The target is a DUF86 domain-containing protein from unclassified Elusimicrobiota.

Target sequence: MLDRERILAKSGELERYLKELDEVFPANIEEYKKIEKKRSCERILQLIIECLIDIAKLFVKNLRLGIPSGENDLLKKLSEAKVLSASSAAALQSMRGFRNILIHDYADVDDALVFKYVMENSGDFDKIRREFLEFLKNGK

Starting nanobody, numbered sequentially: EVQLVESGGGLVQAGGSLRLSCVASGIDYDEFDGAWYRQPPGNERDWVATIFDKYIAYADSVKGRFTVSRDNAKNTLYLQMNSLEPEDTATYYCWDIMDDIWGQGTLVTVSS

Computed backbone of the complex, before any changes:
């Protein structure tokens, strides 16, 4: 049985962070390198990814897909249960790695990688959110 | 359980080259995403290079001299180090990004 209220609350939280990222994230790397811009973007990105993982954990728990042996197994279970498409599960897996880079980031040395990753992959944040909500809507 | 073993370190004269390897066991995914860090004697650990998905990045101090690469079939991450300088002397560590696990390190000593 899905905890619809808790999943919807987390989705609302995620939507707020996505709006914040759209508002803050600059179009060019020179603006991104400004320390206040960089730090706010990195924090918002961490919050987005943590929120996506939290929702994924709620689905695994509520659908009784078993106790995952790690975060990689978590996403495999969701793909097999068709909560996420294979491409969205792969994207969320990539986001796990990206979060680890942000956590261990010695800031100035990774700016180009972080900026490029967000420019190329940020569309997947909302795509994954929509897939979660679509699964919830179908009454599972 | 994922484990990392670095190798290829040693003593080399300035201007020389070394290739470091990091072999991973127990990986549950097809692509080895990783990074190299180094710790000079008596100093903190510094980032060197990252290979993550299609993205590659280098610290400014090693750009043009070092190349990170991988062989996913062998679960191995490489660091090719050319034009070595005494300032490159350090213990080099491999980091597995996906599992957040470090190797034990391999010592590189660059003599004048």
């Amino acid at each position: 049985m899905l905890d619809r209220e808790r999943i919807l609350a987390k989705s609302g939280e995620l939507e707020r962070y996505l709006k914040e990222l759209d508002e803050v994230f600059p179009a060019n790397i020179e603006e991104y390198k400004k320390i206040e811009k960089k730090r706010s973007c990195e924090r918002i990105l961490q919050l987005i990814i943590e929120c996506l993982i939290d929702i994924a954990k709620l689905f695994v728990k509520n659908l009784r897909l078993g106790i995952p042996s790690g975060e990689n197994d978590l996403l495999k279970k969701l793909s097999e249960a068709k909560v996420l498409s294979a491409s969205s599960a792969a994207a969320l897996q990539s986001m796990r790695g990206f979060r680890n880079i942000l956590i261990h980031d010695y800031a100035d040395v990774d700016d180009a990688l972080v900026f490029k990753y967000v420019m190329e992959n940020s569309g997947d944040f909302d795509k994954i959110r929509r897939e979660f909500l679509e699964f919830l809507k179908n009454g599972k | 359980e994922v484990q990392l073993v670095e190798s290829g370190g040693g003593l080399v004269q300035a201007g020389g080259s070394l290739r470091l390897s990091c072999v991973a066991s127990g990986i549950d995914y097809d692509e080895f995403d990783g990074a190299w860090y180094r710790q000079p004697p008596g100093n903190e650990r510094d980032w060197v290079a990252t290979i993550f998905d299609k993205y590659i990045a280098y610290a400014d101090s090693v750009k043009g001299r070092f190349t990170v690469s991988r062989d996913n079939a062998k679960n191995t991450l490489y660091l090719q180090m050319n034009s070595l300088e005494p300032e490159d002397t350090a213990t080099y560590y491999c980091w597995d990004i996906m599992d957040d696990i470090w190797g034990q390190g391999t010592l590189v000593t660059v003599s004048s």

All structures and effects here are computed, not measured, with outcomes reflecting how a predictive model rated each interface.

## Step 1: D100R

Predicted affinity fell with D100R. In the binder's CDR3, Asp100 had rested against target His104 and hydrogen-bonded to it. Arginine lay against target Asn100 instead, and binder Trp95 lost contact with target Ile101. Binder Tyr37 picked up a hydrogen bond to His104, but apparently not enough to compensate. The starting design remained the baseline.

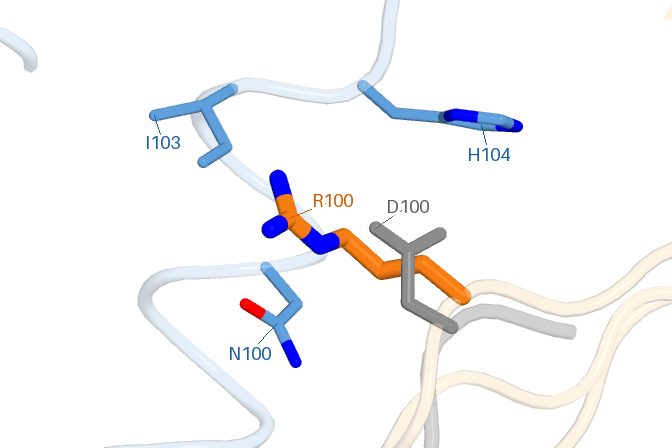
D100R near target Asn100, Ile103 and His104, with the old side chain gray, the new one orange and target residues blue. Throughout, dashed lines are the polar contacts of just the one model drawn; the text counts only contacts that most of the models share.

## Step 2: D28T, Y55S, A57V

Together, D28T, Y55S and A57V ranked far worse, and the binder could not be placed reliably. Its Tyr55, in CDR2, had covered target Leu113, Lys116, Tyr117 and Glu120 while hydrogen-bonding to Glu120 and Asn121. Serine is too short to span that helical surface. This is a plausible cause, although the changes also replaced the binder residues that bonded to target Asn72 (Asp28) and touched Leu113 (Ala57).

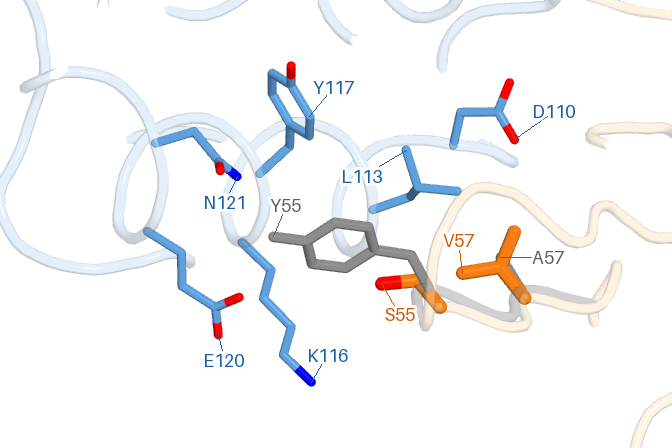
Y55S and A57V laid onto the baseline pose, near target Asp110, Leu113, Tyr117 and Glu120.

## Step 3: Y55D, Y58L, W95P

The combination of Y55D, Y58L and W95P underperformed badly in silico, leaving no dependable model of the complex. Binder Trp95 had lain against target Asn100, Ile101 and His104, so two aromatic anchors went at once, while binder Tyr58 had no consistent contact. Aspartate might be repelled by target Glu120, and proline might distort the base of CDR3, but their effects could not be separated.

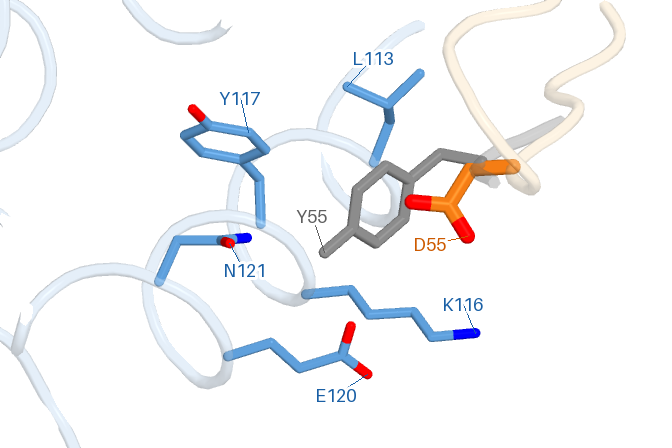
Y55D superimposed on the baseline pose, with target Leu113, Lys116, Tyr117 and Glu120.

## Step 4: D28N, T50Y, I97Y

D28N, T50Y and I97Y were predicted to be very harmful as a set, and the binding geometry became uncertain. Binder Ile97 had fitted against target Gly97 and Ile101, with its backbone bonded to target Asn100, and binder Thr50 had touched target Leu113. Tyrosines may have been too bulky for these spots, though altering the binder's link to target Asn72 could also have mattered.

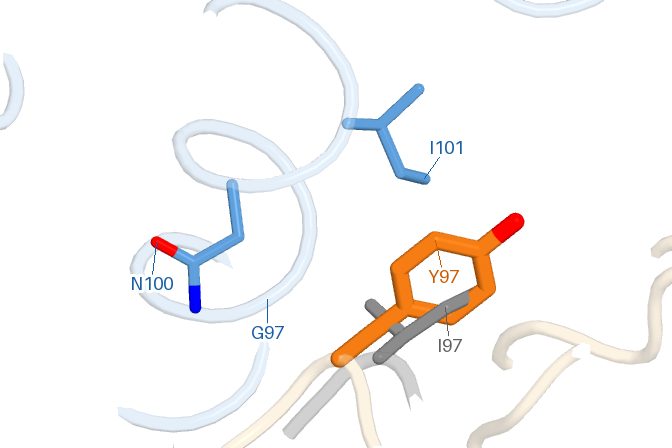
I97Y beside target Gly97, Asn100 and Ile101.

## Step 5: D99N

On its own, D99N was predicted to be harmless, ranking about level with the baseline. Neither aspartate nor asparagine at this CDR3 position kept a steady hold on the target, which fits the indifference to charge. The change was not kept at this step.

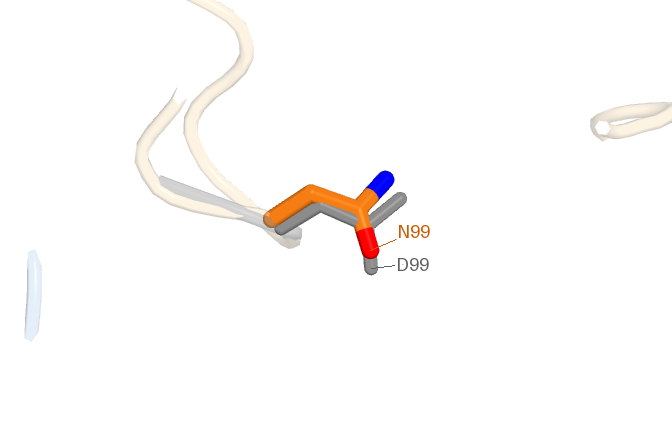
D99N, with no target residue near enough to be drawn.

## Step 6: F52M, I97L, D100E

Predicted affinity fell steeply with F52M, I97L and D100E, and no trustworthy placement emerged. Binder Phe52 had sat among target Gly97, Phe98, Ile101 and Tyr117, sharing part of that patch with binder Ile97. A helical glycine leaves a shallow hollow that may require a particular shape as well as hydrophobicity. Lengthening binder Asp100 could also have upset its bond to target His104.

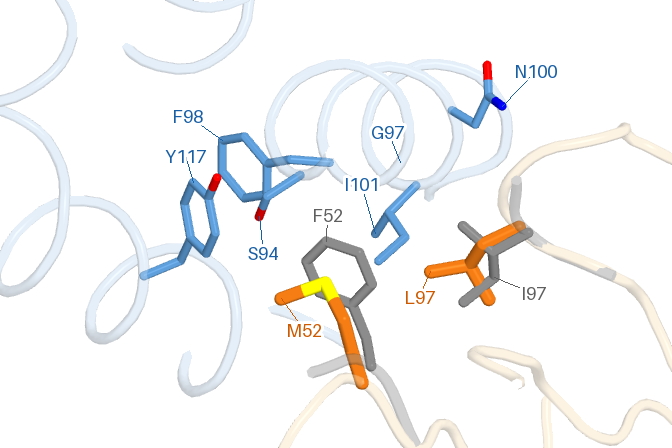
F52M and I97L laid onto the baseline pose, near target Gly97, Phe98, Ile101 and Tyr117.

## Step 7: Y55L

Y55L ranked worse than the baseline. Leucine still reached target Leu113, Lys116 and Tyr117, but it no longer touched Glu120 and had no hydroxyl for the hydrogen bonds to Glu120 and Asn121. The salt bridge from binder Lys54 to Glu120 also disappeared, as did the packing of binder Met98 against target Arg96. Hydrophobic contact seemed to be only part of the tyrosine's job.

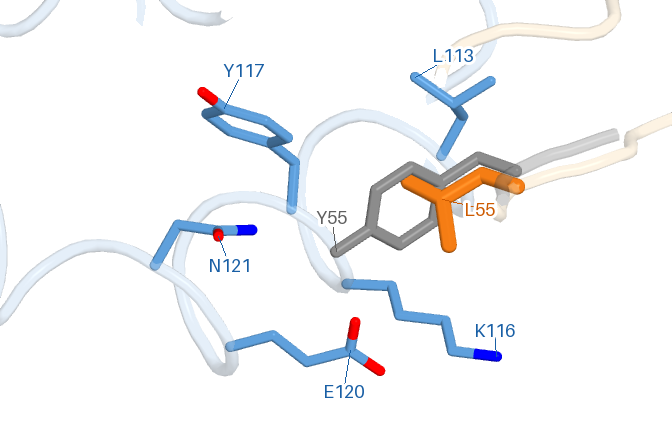
Y55L among target Leu113, Lys116, Tyr117, Glu120 and Asn121.

## Step 8: D28S, A57R, D99N

Predicted affinity rose with D28S, A57R and D99N, and all three entered the baseline. Binder Arg57 kept alanine's contact with target Leu113 and extended to form a salt bridge with Asp110, in a target loop. Binder Trp47 lost its contact with that aspartate, and Ser28 gave up the hydrogen bond to target Asn72. Since D99N had been neutral alone, the new charge pair is the likeliest explanation, although A57R was never isolated.

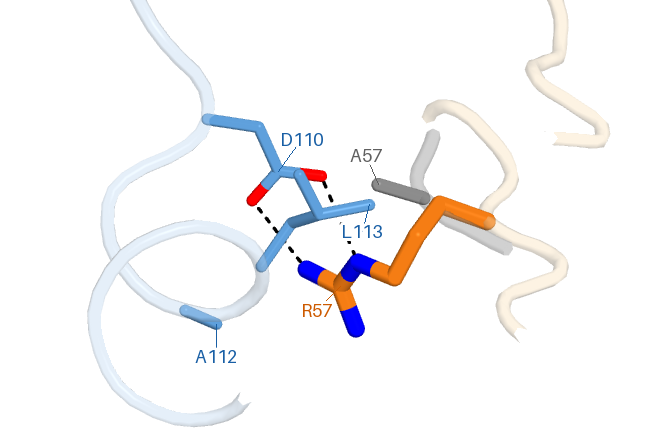
A57R with target Asp110, Ala112 and Leu113.

## Step 9: Y55L

Applied to the new baseline, Y55L ranked far worse. This time the binder had no reliable position on the target. Losing the tyrosine's hydrogen bonds to target Glu120 and Asn121 probably hurt again, but the contacts do not explain why the penalty was larger.

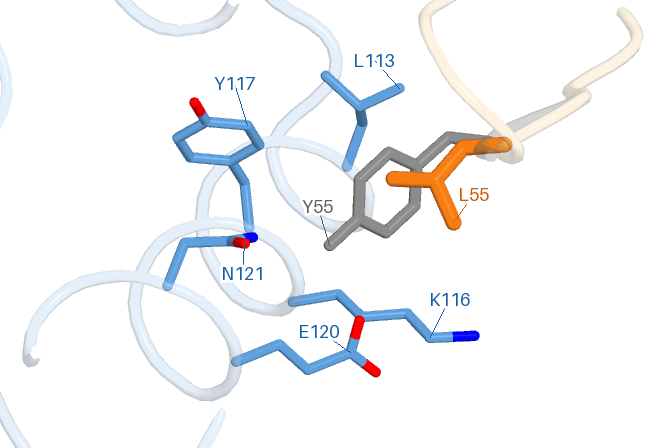
Y55L overlaid on the baseline pose, near target Tyr117, Glu120 and Asn121.

## Step 10: Y55E

Y55E sent predicted affinity sharply down, and the modelled complex was too uncertain to read. Glutamate removed the ring that had covered target Leu113 and Tyr117, and it would bring a negative charge close to target Glu120. Any attraction to nearby target Lys116 was apparently insufficient.

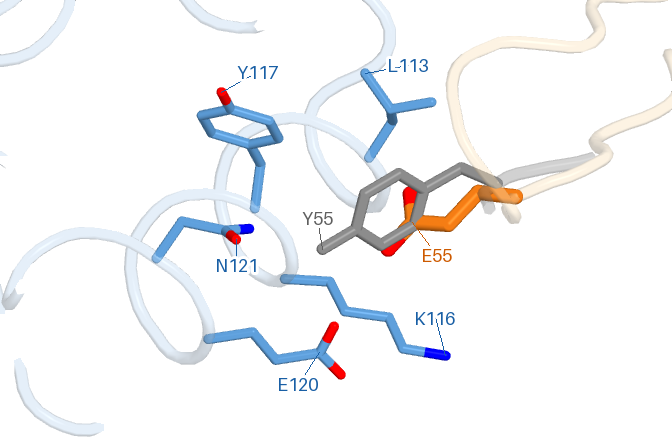
Y55E laid onto the baseline pose, with target Leu113, Lys116, Tyr117 and Glu120.

## Step 11: F52L, I97L, M98L

The variant with F52L, I97L and M98L greatly underperformed in silico and lacked a convincing docked position. All three original binder residues had converged on target Gly97, with Met98 also lying along target Gln93 and Arg96. Leucines preserved the hydrophobic character, so the result again suggests that shape matters here, without showing which change was responsible.

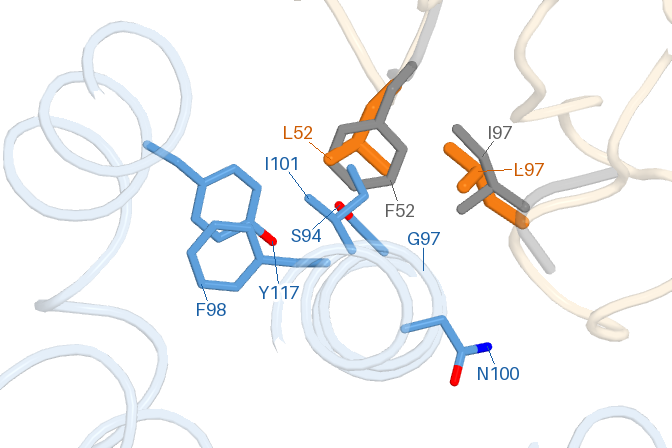
F52L and I97L near target Gly97, Phe98, Ile101 and Tyr117.

## Step 12: Y55W, R57Y, D100Q

Y55W, R57Y and D100Q together ranked far worse, with the binder's placement unresolved. Tryptophan lacks the hydroxyl suited to target Glu120 and Asn121, and tyrosine cannot reproduce arginine's salt bridge to target Asp110. Binder Asp100 only grazed target Asn100 and His104 in this baseline, making the CDR2 changes the stronger suspects.

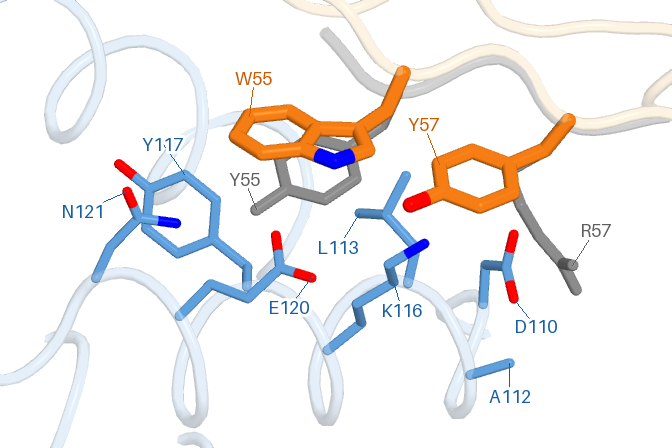
Y55W and R57Y superimposed on the baseline pose, near target Asp110, Leu113, Glu120 and Asn121.

## Step 13: I97G

The single change I97G was predicted to be severely harmful, and no reliable complex resulted. Glycine removed the side chain that had met target Gly97 and Ile101. Its flexibility may also have loosened the binder's backbone hydrogen bond to target Asn100. With nothing else changed, this was direct evidence that the prediction depended on binder Ile97.

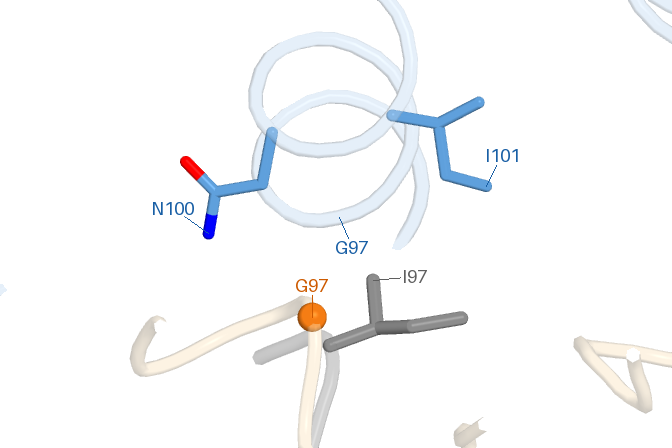
I97G laid onto the baseline pose, with target Gly97, Asn100 and Ile101.

## Step 14: W95S, I97L

Pairing W95S with I97L caused a large fall in predicted affinity and left the binding mode in doubt. Serine could hardly replace tryptophan's broad contact with target Asn100, Ile101 and His104. Every variant containing I97L had ranked far worse, but it always came with other changes, so its own cost remained unknown.

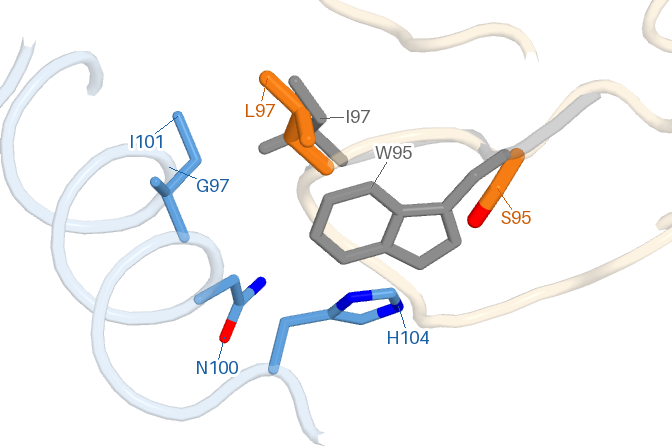
W95S and I97L overlaid on the baseline pose, near target Gly97, Asn100, Ile101 and His104.

## Step 15: M98R

M98R outperformed the baseline in silico and was carried forward. Arginine kept the contact with target Gln93 and the backbone hydrogen bond to target Asn100, while trading methionine's packing against target Arg96 and Gly97 for a backbone bond to Arg96. Binder Asn99 now also bonded to Arg96, and binder Phe52 reached target Leu113, although binder Trp102 left target His104. No salt bridge appeared, so the benefit may have come from a better-seated CDR3.

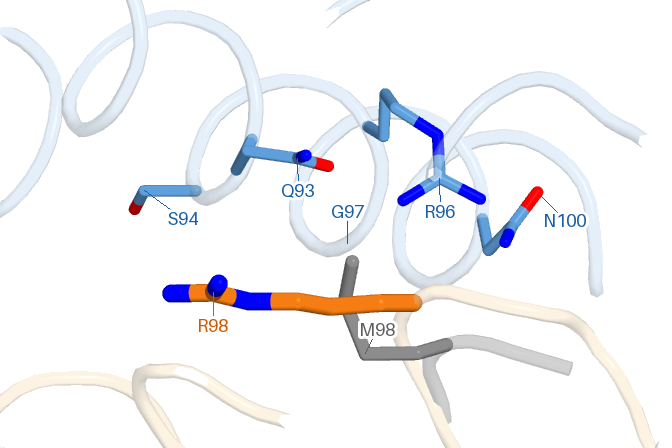
M98R beside target Gln93, Arg96, Gly97 and Asn100.

## Step 16: R98Q

With R98Q, predicted affinity fell, so arginine stayed. Glutamine hydrogen-bonded to the backbone of target Gln93 and Gly97 and retained the bond to target Asn100. However, the bonds from binder positions 98 and 99 to target Arg96 vanished, along with binder Phe52's contact with target Leu113. These were the gains of the previous step, which supports the idea that they mattered.

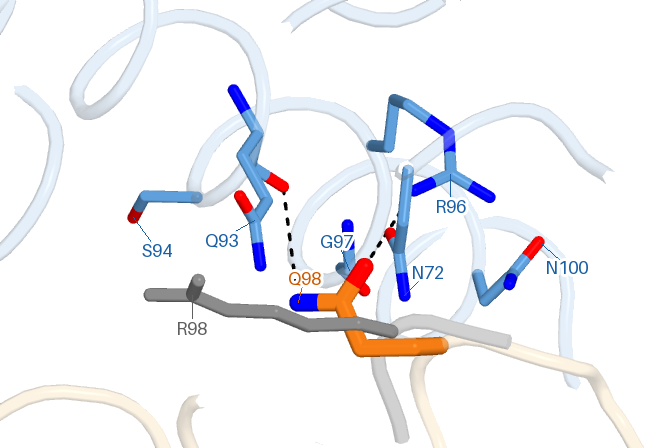
R98Q with target Gln93, Arg96, Gly97 and Asn100.

## Step 17: Y29D, T50M

Y29D and T50M were predicted to be helpful together, and both joined the baseline. Neither old residue had a steady target contact in the preceding design. In CDR1, Asp29 now touched target Asn72 and formed a salt bridge with target Arg96, while the backbone of binder Ser28 bonded to Asn72. In CDR2, Met50 reached target Ile101, Tyr106 and Leu113, a hydrophobic cluster well suited to a long, flexible side chain. Either change, or both, could account for the gain.

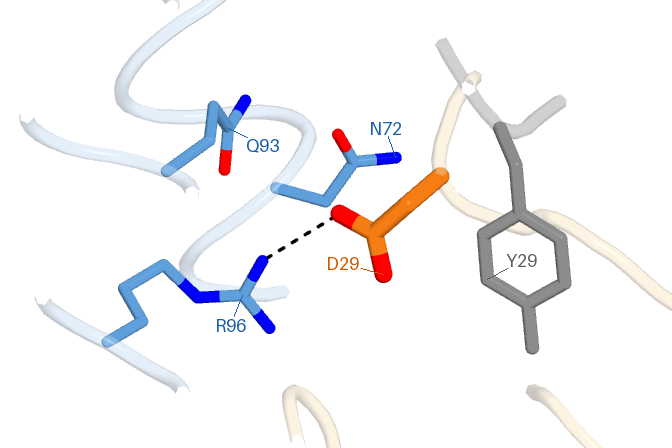
Y29D near target Asn72, Gln93 and Arg96.

## Step 18: K54S, W95I

K54S with W95I ranked worse and was dropped. Serine lost the salt bridge to target Glu120, and isoleucine touched target Tyr106 in place of Asn100, Ile101 and His104. Binder framework residues Tyr37 and Trp47 gained contacts along target Asp105 to Ala107. Meanwhile, binder Ser28 lost its bond to Asn72, and binder Tyr55 and Asp100 lost their packing against target Glu120 and Asn100, respectively. The binder may have shifted, and neither change can be blamed alone.

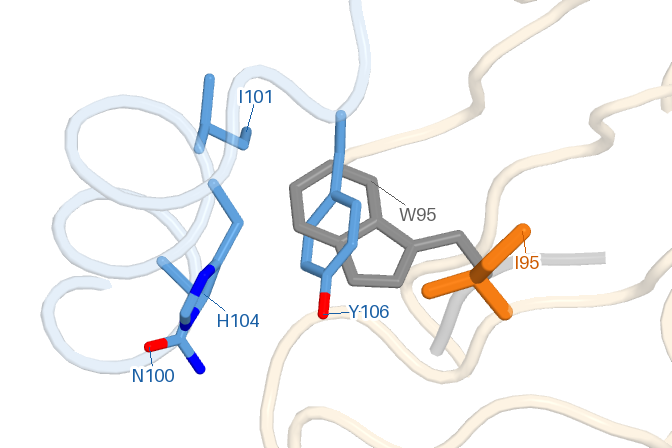
W95I with target Asn100, Ile101, His104 and Tyr106.

## What this target wants

The best design came from step 17 and ranked far better than the start. It carried D28S, Y29D, T50M, A57R, M98R and D99N, and its interface was predicted with confidence.

Final sequence: EVQLVESGGGLVQAGGSLRLSCVASGISDDEFDGAWYRQPPGNERDWVAMIFDKYIRYADSVKGRFTVSRDNAKNTLYLQMNSLEPEDTATYYCWDIRNDIWGQGTLVTVSS

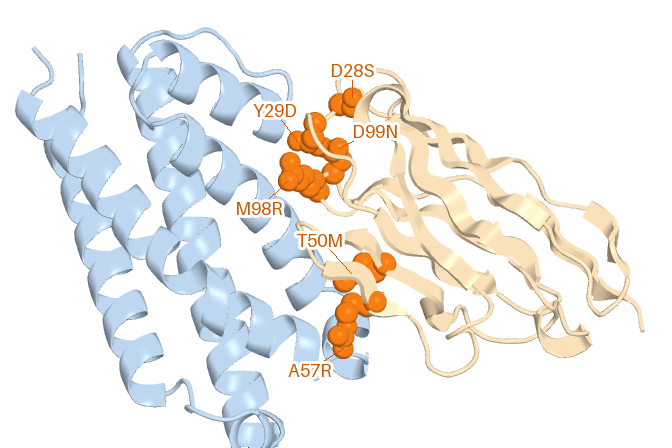
The final complex, with the target pale blue, the binder pale orange and side chains that differ from the start as orange spheres.

The predictions favored a closely fitted hydrophobic core, with binder Phe52, Trp95 and Ile97 over the target surface from Gly97 to His104. Binder Tyr55 supplied both a ring for target Leu113 and Tyr117 and a hydroxyl for Glu120 and Asn121. Single changes supported Tyr55 and Ile97 directly, whereas the case for aromatics at 52 and 95, and for methionine at 50, rested on combined changes.

Around that core, the favored design matched charges, pairing binder Asp29 with target Arg96, binder Lys54 with target Glu120, and binder Arg57 with target Asp110. At binder position 98, arginine ranked above both methionine and glutamine, apparently by helping CDR3 hydrogen-bond to target Arg96.

The predictions argued against leucine or glutamate at binder position 55, glycine at 97 and arginine at 100. They also disfavored replacing several core residues at once, even with similarly hydrophobic ones. The predicted gains came from keeping that core intact and adding contacts around it.